# Nanobody design against a Sphingomonas lysozyme inhibitor domain

The target is a C-type lysozyme inhibitor domain-containing protein from Sphingomonas.

Target sequence: MTGPSGRSVRYDCDGRQVTVVFSGGVARVFDGPGSPFVLDRRPVRNGFWYETVTRSIRGSGRTMTYTIGRMAPLQCRKIGSGRW

Starting nanobody, numbered sequentially like the target: QVQLQESGGGLVQAGGSLRLSCAASGRSSTILRMGWFRQAPGKEREFVAAIDAFDGSTNYADSVKGRFTISRDNAKNTVYLQMNSLKPEDTAVYYCAARAIDSSLIVTPYWGQGTQVTVSS

Predicted complex (target, then binder):
């Protein structure tokens, strides 16, 4: 069970905008100018979970938790998604 | 901002082949997916094929599977649509499309001007 494949999802994470692109077993996290962070898929029964050493996203439905290093996790809610 | 330029359309007899090309250009945008849509007279624009810019995975509309192949030249930011075994019902204006993200973090669709493909009996 994985998150949306080949789709983009825009989140509001405690007031910060974060866009996640799910594709090819990775999630690319765009949270500012510059290159995205590439997170690897982790097994999960429901929802999605992706991480690298310093970043993690985990969620289901319209919500996501975004963790950066040792900072308090950001709570995210879906505010839009990309279409053709 | 992404600009898309199609080429390769034309007139071909049923059973023939054509190859469409779409070159993408622009600044400060990361292309996420590229693909093709088509619109026949009096019909809604419909999805044809797409290719993921990162892993190259492809998707096709059922009506074209086995006959059309989408591919990408990573060095030139160009996608191709190889159309084989063409049928009169493939007659349409073919539009290149791209989805891209910039510093706004909003994913935006971009469209080419379209290229006419006409398949005669």
């Amino acid at each position: 069970m994985t998150g949306p494949s080949g789709r983009s999802v825009r989140y509001d994470c405690d007031g910060r905008q974060v866009t996640v692109v799910f594709s090819g077993g990775v999630a690319r996290v765009f949270d500012g100018p510059g290159s995205p962070f590439v997170l690897d898929r982790r097994p999960v029964r429901n929802g999605f979970w992706y991480e690298t050493v310093t970043r993690s996203i985990r969620g289901s439905g319209r919500t996501m938790t975004y963790t950066i290093g040792r900072m308090a996790p950001l709570q995210c809610r879906k505010i839009g998604s990309g279409r053709w | 901002q992404v600009q898309l330029q199609e080429s390769g359309g034309g007139l071909v007899q049923a059973g023939g082949s054509l190859r469409l090309s779409c070159a993408a250009s622009g600044r400060s945008s990361t292309i996420l997916r590229m693909g093709w849509f088509r619109q026949a007279p009096g019909k809604e624009r419909e999805f044809v094929a797409a290719i993921d810019a990162f892993d190259g995975s492809t998707n096709y509309a059922d009506s074209v599977k086995g006959r059309f192949t989408i591919s990408r030249d990573n060095a030139k930011n160009t996608v191709y649509l190889q159309m084989n075994s063409l049928k009169p019902e493939d007659t349409a204006v073919y539009y290149c499309a791209a989805r891209a993200i910039d510093s706004s973090l909003i994913v935006t669709p971009y469209w080419g001007q379209g290229t006419q493909v006409t398949v005669s009996s």

All structures and outcomes here are computed, not measured, with each effect resting on how a structure prediction model scores the interface.

## 1. Arg33→Ile and Ile101→Val

Arg33→Ile in CDR1 and Ile101→Val in CDR3 together score below the starting design, which remains the incumbent. Binder residue 33 rests against the target's Trp84 with either side chain. Ile101 lies across the target's Thr19 and Phe30, whereas valine, one carbon shorter, keeps only Phe30. The binder's Thr30 also picks up a contact with that ring. Losing Thr19 is a plausible cost, though the two mutations cannot be judged separately.

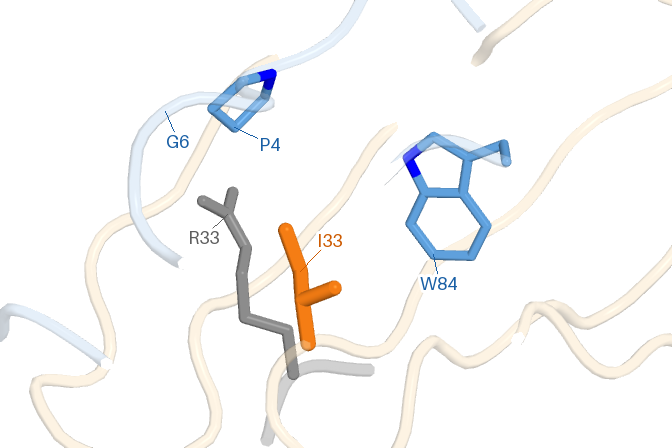
Arg33→Ile near target Pro4, Gly6 and Trp84, with the old side chain in gray, the new one in orange and target residues in blue. Here and below, any dashes link polar atoms that lie close in one sampled model; the text follows the consensus of the predictions, so the two can differ.

## 2. Asn59→Arg and Leu105→Asn

The pairing of Asn59→Arg in CDR2 with Leu105→Asn in CDR3 is predicted to be severely damaging and is not kept. The candidate has no reliable docked position, so only the old contacts are informative. Asn59 has no stable partner on the target. Leu105 sits against the target's Gln17, Phe30 and Asp31, while its backbone hydrogen-bonds to Thr19. Asparagine is close to leucine in size, but its polar amide is probably a poor neighbor for the Phe30 ring.

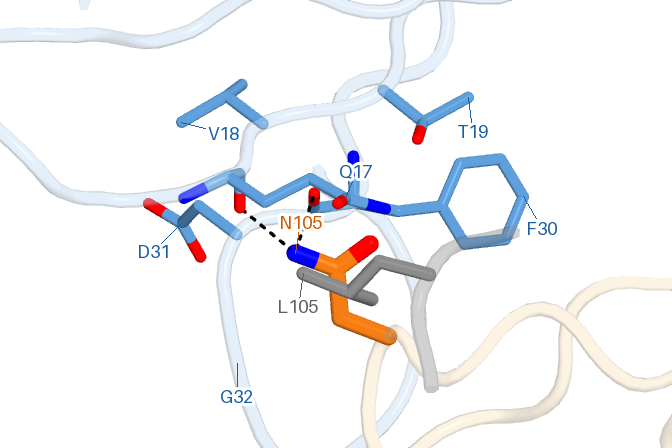
Leu105→Asn among target Gln17, Thr19, Phe30 and Asp31.

## 3. Leu105→Asn and Thr108→Ala

With Leu105→Asn and Thr108→Ala, both in CDR3, the candidate is far inferior by the score, and the incumbent stands. Again the model cannot place the binder with confidence. Thr108 makes no lasting target contact, so the shared loss of Leu105 is the simplest explanation for this result and the previous one.

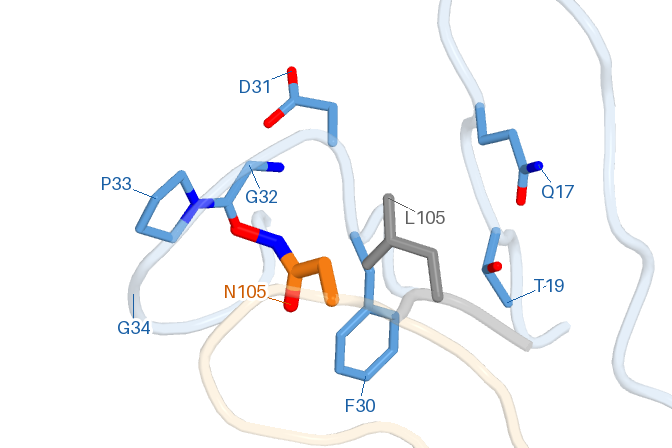
Leu105→Asn with target Gln17, Thr19, Phe30 and the stretch from Asp31 to Gly34.

## 4. Gly35→Val and Ile101→Met

Gly35→Val in CDR1, combined with Ile101→Met, is predicted to impair binding greatly, and neither is retained. No dependable complex emerges. Gly35 only grazes the target's Trp84, and a branched side chain there might crowd that ring or the binder's own fold. Methionine is hydrophobic, but it is longer and more flexible than isoleucine and may settle less well over the target's Thr19 and Phe30. Either mutation could be responsible.

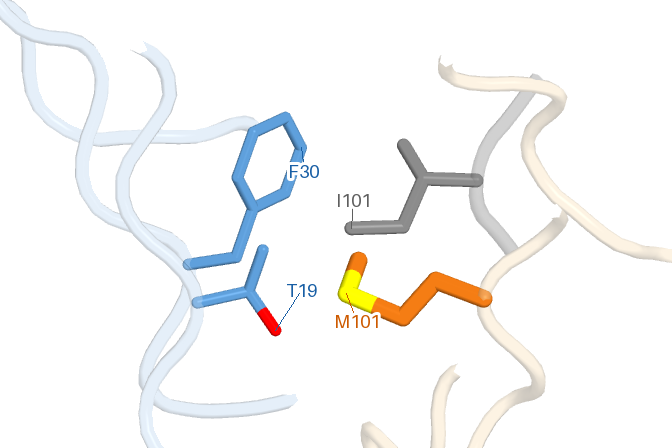
Ile101→Met beside target Thr19 and Phe30.

## 5. Arg99→Asn and Ile101→Val

The CDR3 mutations Arg99→Asn and Ile101→Val score far below the incumbent and are dropped. The binder's placement becomes uncertain. In the incumbent, Arg99 runs along the target's C-terminal Gly82, Arg83 and Trp84 and hydrogen-bonds to the Arg83 backbone. Short, polar asparagine is unlikely to cover that surface. Val101 still allowed a defined complex in candidate 1, which casts suspicion on Asn99 or on the combination.

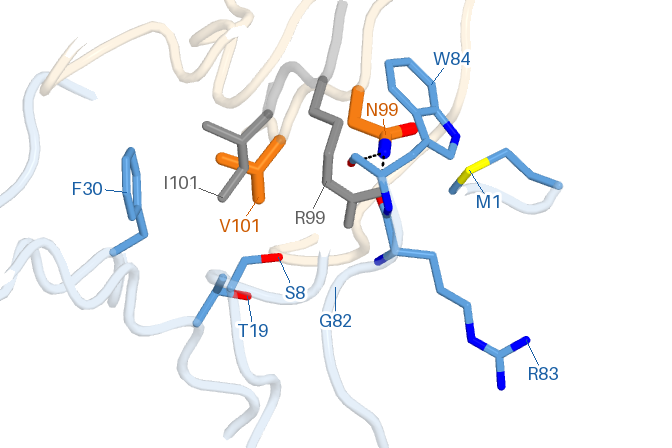
Arg99→Asn and Ile101→Val with target Thr19, Phe30, Gly82, Arg83 and Trp84.

## 6. Phe54→Tyr and Arg99→Trp

Phe54→Tyr in CDR2 and Arg99→Trp are jointly predicted to improve binding, and this candidate becomes the incumbent. Tyr54 keeps the contact with the target's Arg28 and extends to Val26 and Val38. Trp99 gives up Gly82 and Arg83, including the hydrogen bond, and lies against the target's Met1 and Trp84. Its broad indole ring is a natural partner for those hydrophobic side chains.

The binder also shifts on the target. Its Leu32 reaches Trp84 as its Phe37 and Ala97 lose that contact. Binder Thr30 meets target Phe30, and binder Arg33 hydrogen-bonds to the backbone of target Pro4. With so much rearranged, the gain belongs to the pair.

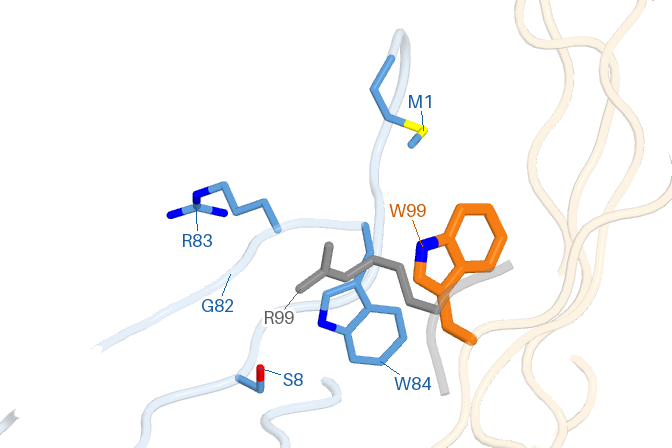
Arg99→Trp near target Met1, Gly82, Arg83 and Trp84.

## 7. Tyr54→Phe and Leu105→Gly

Applying Tyr54→Phe and Leu105→Gly is predicted to be very harmful, so the incumbent is unchanged. The model finds no convincing binding mode. Phe54 was compatible with a defined complex in the starting design, making Gly105 the likelier cause. Glycine removes the side chain that meets the target's Gln17, Phe30 and Asp31, and its flexibility may also loosen the backbone hydrogen bond to Thr19.

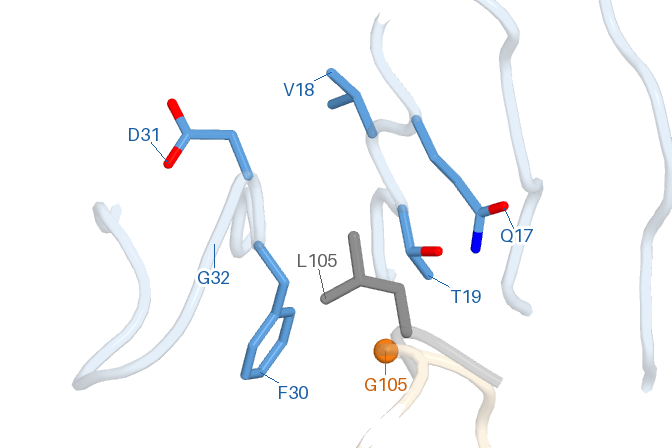
Leu105→Gly, overlaid on the earlier design's pose, with target Gln17, Thr19, Phe30 and Asp31.

## 8. Arg33→Ile and Trp99→Arg

Arg33→Ile with the reversion Trp99→Arg is predicted to be tolerated, scoring about level with the incumbent, which stays. Ile33 retains the target's Ser5 and Trp84 but cannot form the hydrogen bond to Pro4. Arg99 returns to the target's Gly82, Arg83 and Trp84, with hydrogen bonds to Ser8 and the Gly82 backbone.

Elsewhere, binder Phe37 regains Trp84, and binder Asp52 hydrogen-bonds to target Ser23 and the Gly6 backbone. Against this, the binder's Thr30, Leu32 and Tyr54 lose the target's Phe30, Trp84 and Val38, respectively. The gains and losses appear to balance, suggesting that the target's C-terminus can be engaged in more than one way.

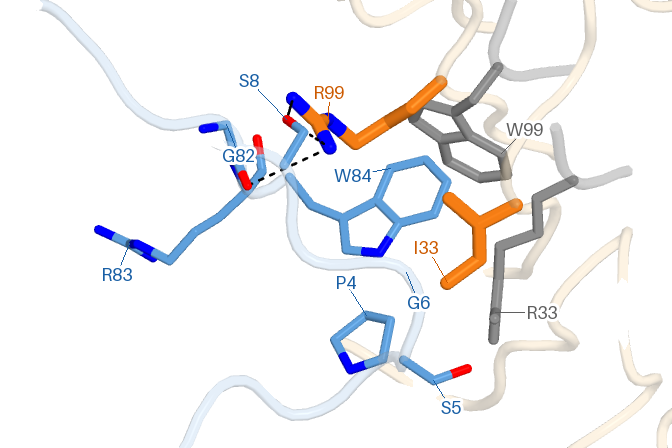
Arg33→Ile and Trp99→Arg with target Pro4, Ser5, Ser8, Gly82, Arg83 and Trp84.

## 9. Trp99→Phe and Ile101→Leu

Trp99→Phe and Ile101→Leu yield a candidate that is greatly inferior by the score and is set aside. Both mutations look conservative, yet the docking is unresolved. Phenylalanine offers less ring surface to the target's Met1 and Trp84, and leucine moves the branch point of the side chain facing Thr19 and Phe30. Hydrophobicity alone seems insufficient at one or both sites.

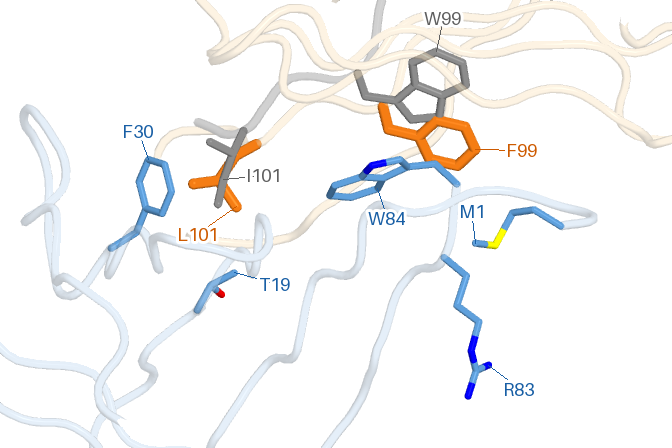
Trp99→Phe and Ile101→Leu with target Met1, Thr19, Phe30 and Trp84.

## 10. Arg33→Leu and Tyr54→Ile

Together, Arg33→Leu and Tyr54→Ile score well below the incumbent, a large drop that rules the candidate out. Leu33 touches the target's Pro4 and Trp84 but loses Ser5 and the hydrogen bond. Ile54 keeps Arg28 without reaching Val26 or Val38, and binder Leu32 leaves Trp84. A new salt bridge from binder Asp55 to target Arg28 and a contact from binder Val107 to target Ser8 do not compensate. A flat aromatic ring may suit Arg28 better than isoleucine does, although the contacts do not fully explain a drop this large.

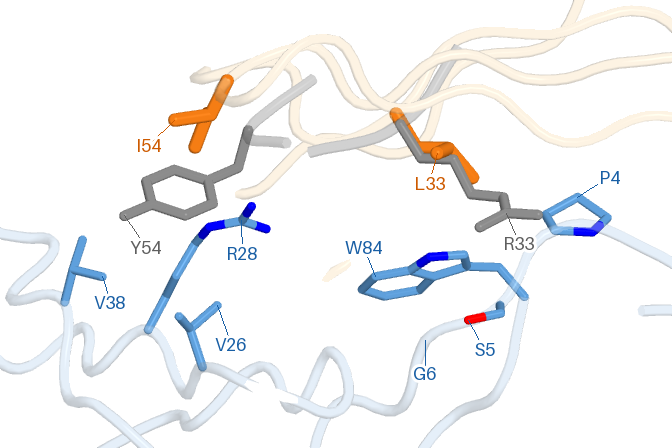
Arg33→Leu and Tyr54→Ile with target Pro4, Ser5, Val26, Arg28, Val38 and Trp84.

## 11. Arg33→Ala and Ile101→Val

The combination of Arg33→Ala and Ile101→Val is predicted to be harmful and is not carried forward. Alanine gives up the target's Pro4 and Ser5 and scarcely reaches Trp84. Val101 loses the target's Thr19 while holding Phe30, just as in candidate 1. Binder Val107 gains target Ser8, but both shortened side chains cover less of the target, which probably accounts for the decline.

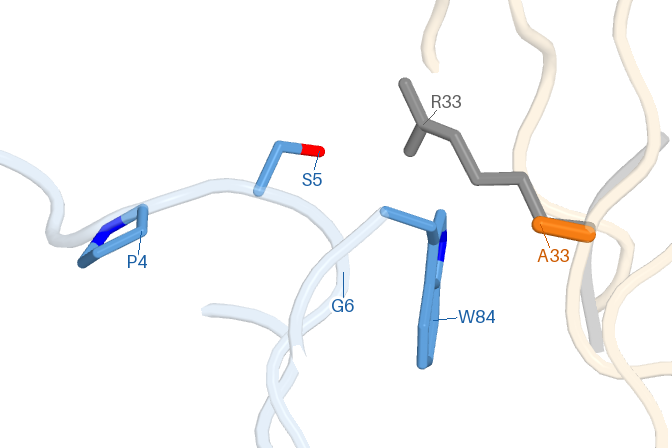
Arg33→Ala near target Pro4, Ser5, Gly6 and Trp84.

## 12. Arg33→Ile and Tyr54→Phe

Arg33→Ile and Tyr54→Phe make a candidate that is superior by the score and takes over as the incumbent. Ile33 keeps the target's Trp84 while releasing Pro4 and Ser5. Phe54 stays on the target's Arg28 and exchanges Val26 and Val38 for Pro36. The binder's Ala50 now meets target Pro4, and its Val107 meets target Ser8.

Ile33 and Trp99 give Trp84 two uncharged, hydrophobic neighbors, which may be the advantage. Context matters, however: Ile33 brought no gain when it arrived with Val101 or with Arg99, and its effect here is not separated from that of Phe54.

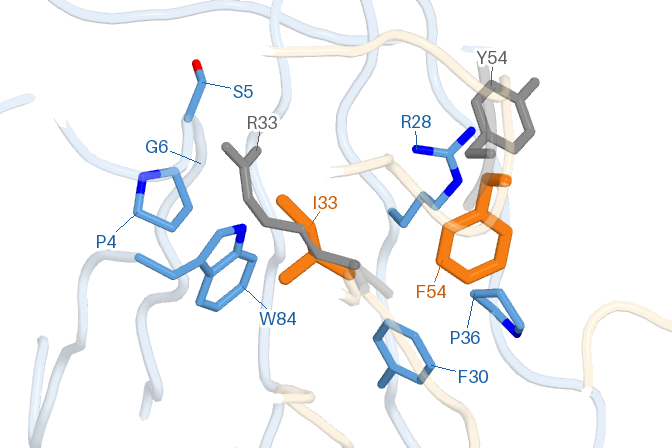
Arg33→Ile and Tyr54→Phe with target Pro4, Ser5, Arg28, Pro36 and Trp84.

## 13. Trp99→Arg and Leu105→Asn

Introducing Trp99→Arg and Leu105→Asn is predicted to impair binding severely, and the incumbent holds. The candidate has no trustworthy orientation on the target. Arg99 replaces the indole that lies against the target's Trp84, but it supported a defined complex alongside Ile33 in candidate 8. That points toward Asn105 and the loss of leucine against the target's Gln17, Phe30 and Asp31.

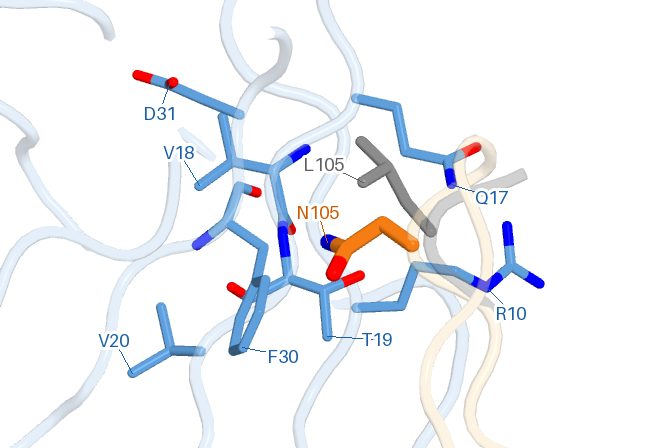
Leu105→Asn, superimposed on the earlier design's pose, with target Arg10, Gln17, Thr19, Phe30 and Asp31.

## 14. Leu105→Asn and Pro109→Asp

Leu105→Asn and Pro109→Asp, both in CDR3, score far below the incumbent and are discarded. The modelled placement is again unreliable. Pro109 has no persistent target contact, though exchanging its rigid ring for a charged side chain could alter the loop. No such effect is needed to explain the result, which matches the earlier Asn105 candidates.

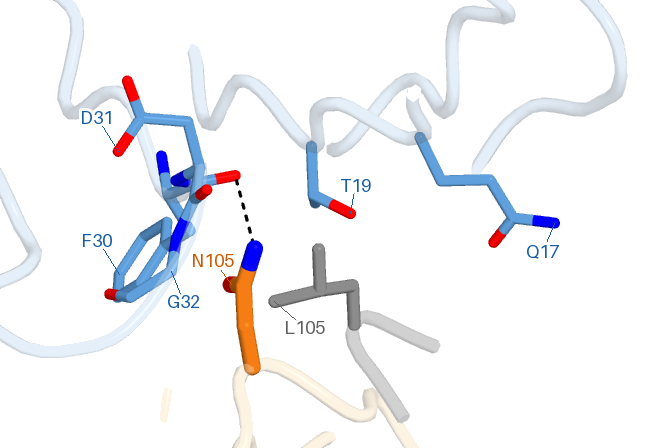
Leu105→Asn facing target Gln17, Thr19, Phe30, Asp31 and Gly32.

## 15. Asn59→Arg and Leu105→Asn

On the present incumbent, Asn59→Arg with Leu105→Asn is predicted to be highly damaging, and neither is adopted. As in candidate 2, no confident complex forms. Asn59 now brushes the target's Gly3, Pro4 and Ser5, so arginine could crowd that segment. Even so, the repeat suggests that the improvements elsewhere have not reduced the binder's reliance on Leu105.

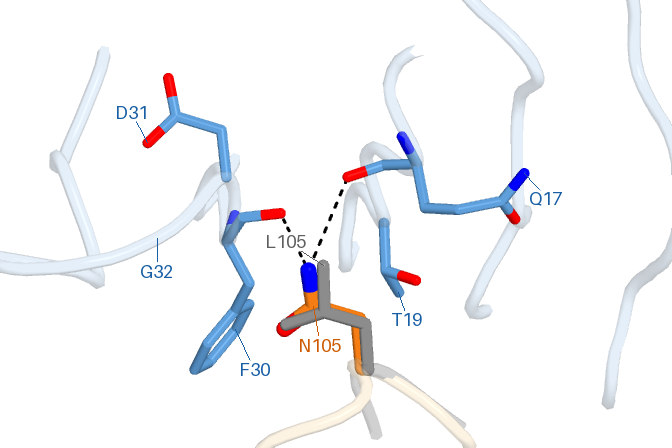
Leu105→Asn next to target Gln17, Thr19, Phe30 and Asp31.

## 16. Trp99→Ile and Leu105→Asn

The candidate carrying Trp99→Ile and Leu105→Asn is far inferior by the score and does not replace the incumbent. Its position on the target is undetermined. Isoleucine offers the target's Trp84 much less surface than tryptophan, while asparagine removes a hydrophobic partner of the target's Phe30. Because Asn105 accompanies large drops in every other pairing, this says little about Ile99 itself.

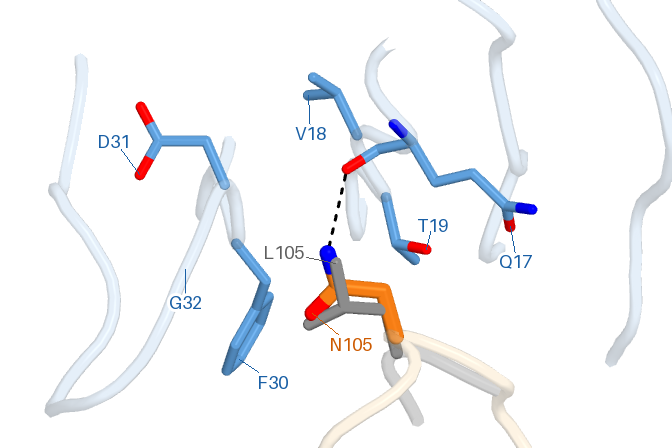
Leu105→Asn surrounded by target Gln17, Val18, Thr19, Phe30, Asp31 and Gly32.

## The final design and what the target favors

Candidate 12 is the best overall. It scores far above the starting design, and its predicted interface is moderately confident. Since position 54 returns to phenylalanine, the net mutations are Arg33→Ile and Arg99→Trp.

Final sequence: QVQLQESGGGLVQAGGSLRLSCAASGRSSTILIMGWFRQAPGKEREFVAAIDAFDGSTNYADSVKGRFTISRDNAKNTVYLQMNSLKPEDTAVYYCAAWAIDSSLIVTPYWGQGTQVTVSS

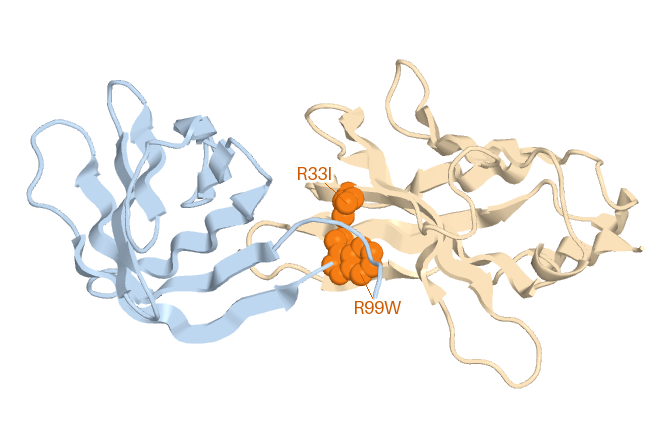
The final complex, with the target in pale blue, the binder in pale orange and side chains that differ from the start as orange spheres.

The predictions favor keeping the CDR3 segment that lies against the target's strands. Binder Ile101 covers Thr19 and Phe30, and Leu105 meets Gln17, Phe30 and Asp31. The backbones of binder Ser104 and Leu105 hydrogen-bond to target Gln17 and Thr19, respectively, while binder Ile106 rests on target Arg10. Every candidate that replaces Ile101 or Leu105 scores lower, though each also carries a second mutation.

Around the target's Trp84, the predictions favor hydrophobic packing from binder Leu32, Ile33, Trp99 and Val107. Position 99 seems to need a large side chain, with tryptophan in the best design and arginine a workable alternative. At position 54, they favor an aromatic ring against the target's Arg28, either phenylalanine or tyrosine. The binder's Phe37, Phe47 and Ala50 complete the interface around the target's Pro4, although their importance is untested.

The predictions argue most strongly against asparagine or glycine at binder position 105, and next against valine, leucine or methionine at 101. With less certainty, they also discourage valine at 35, alanine or leucine at 33, isoleucine at 54, and side chains smaller than arginine or tryptophan at 99.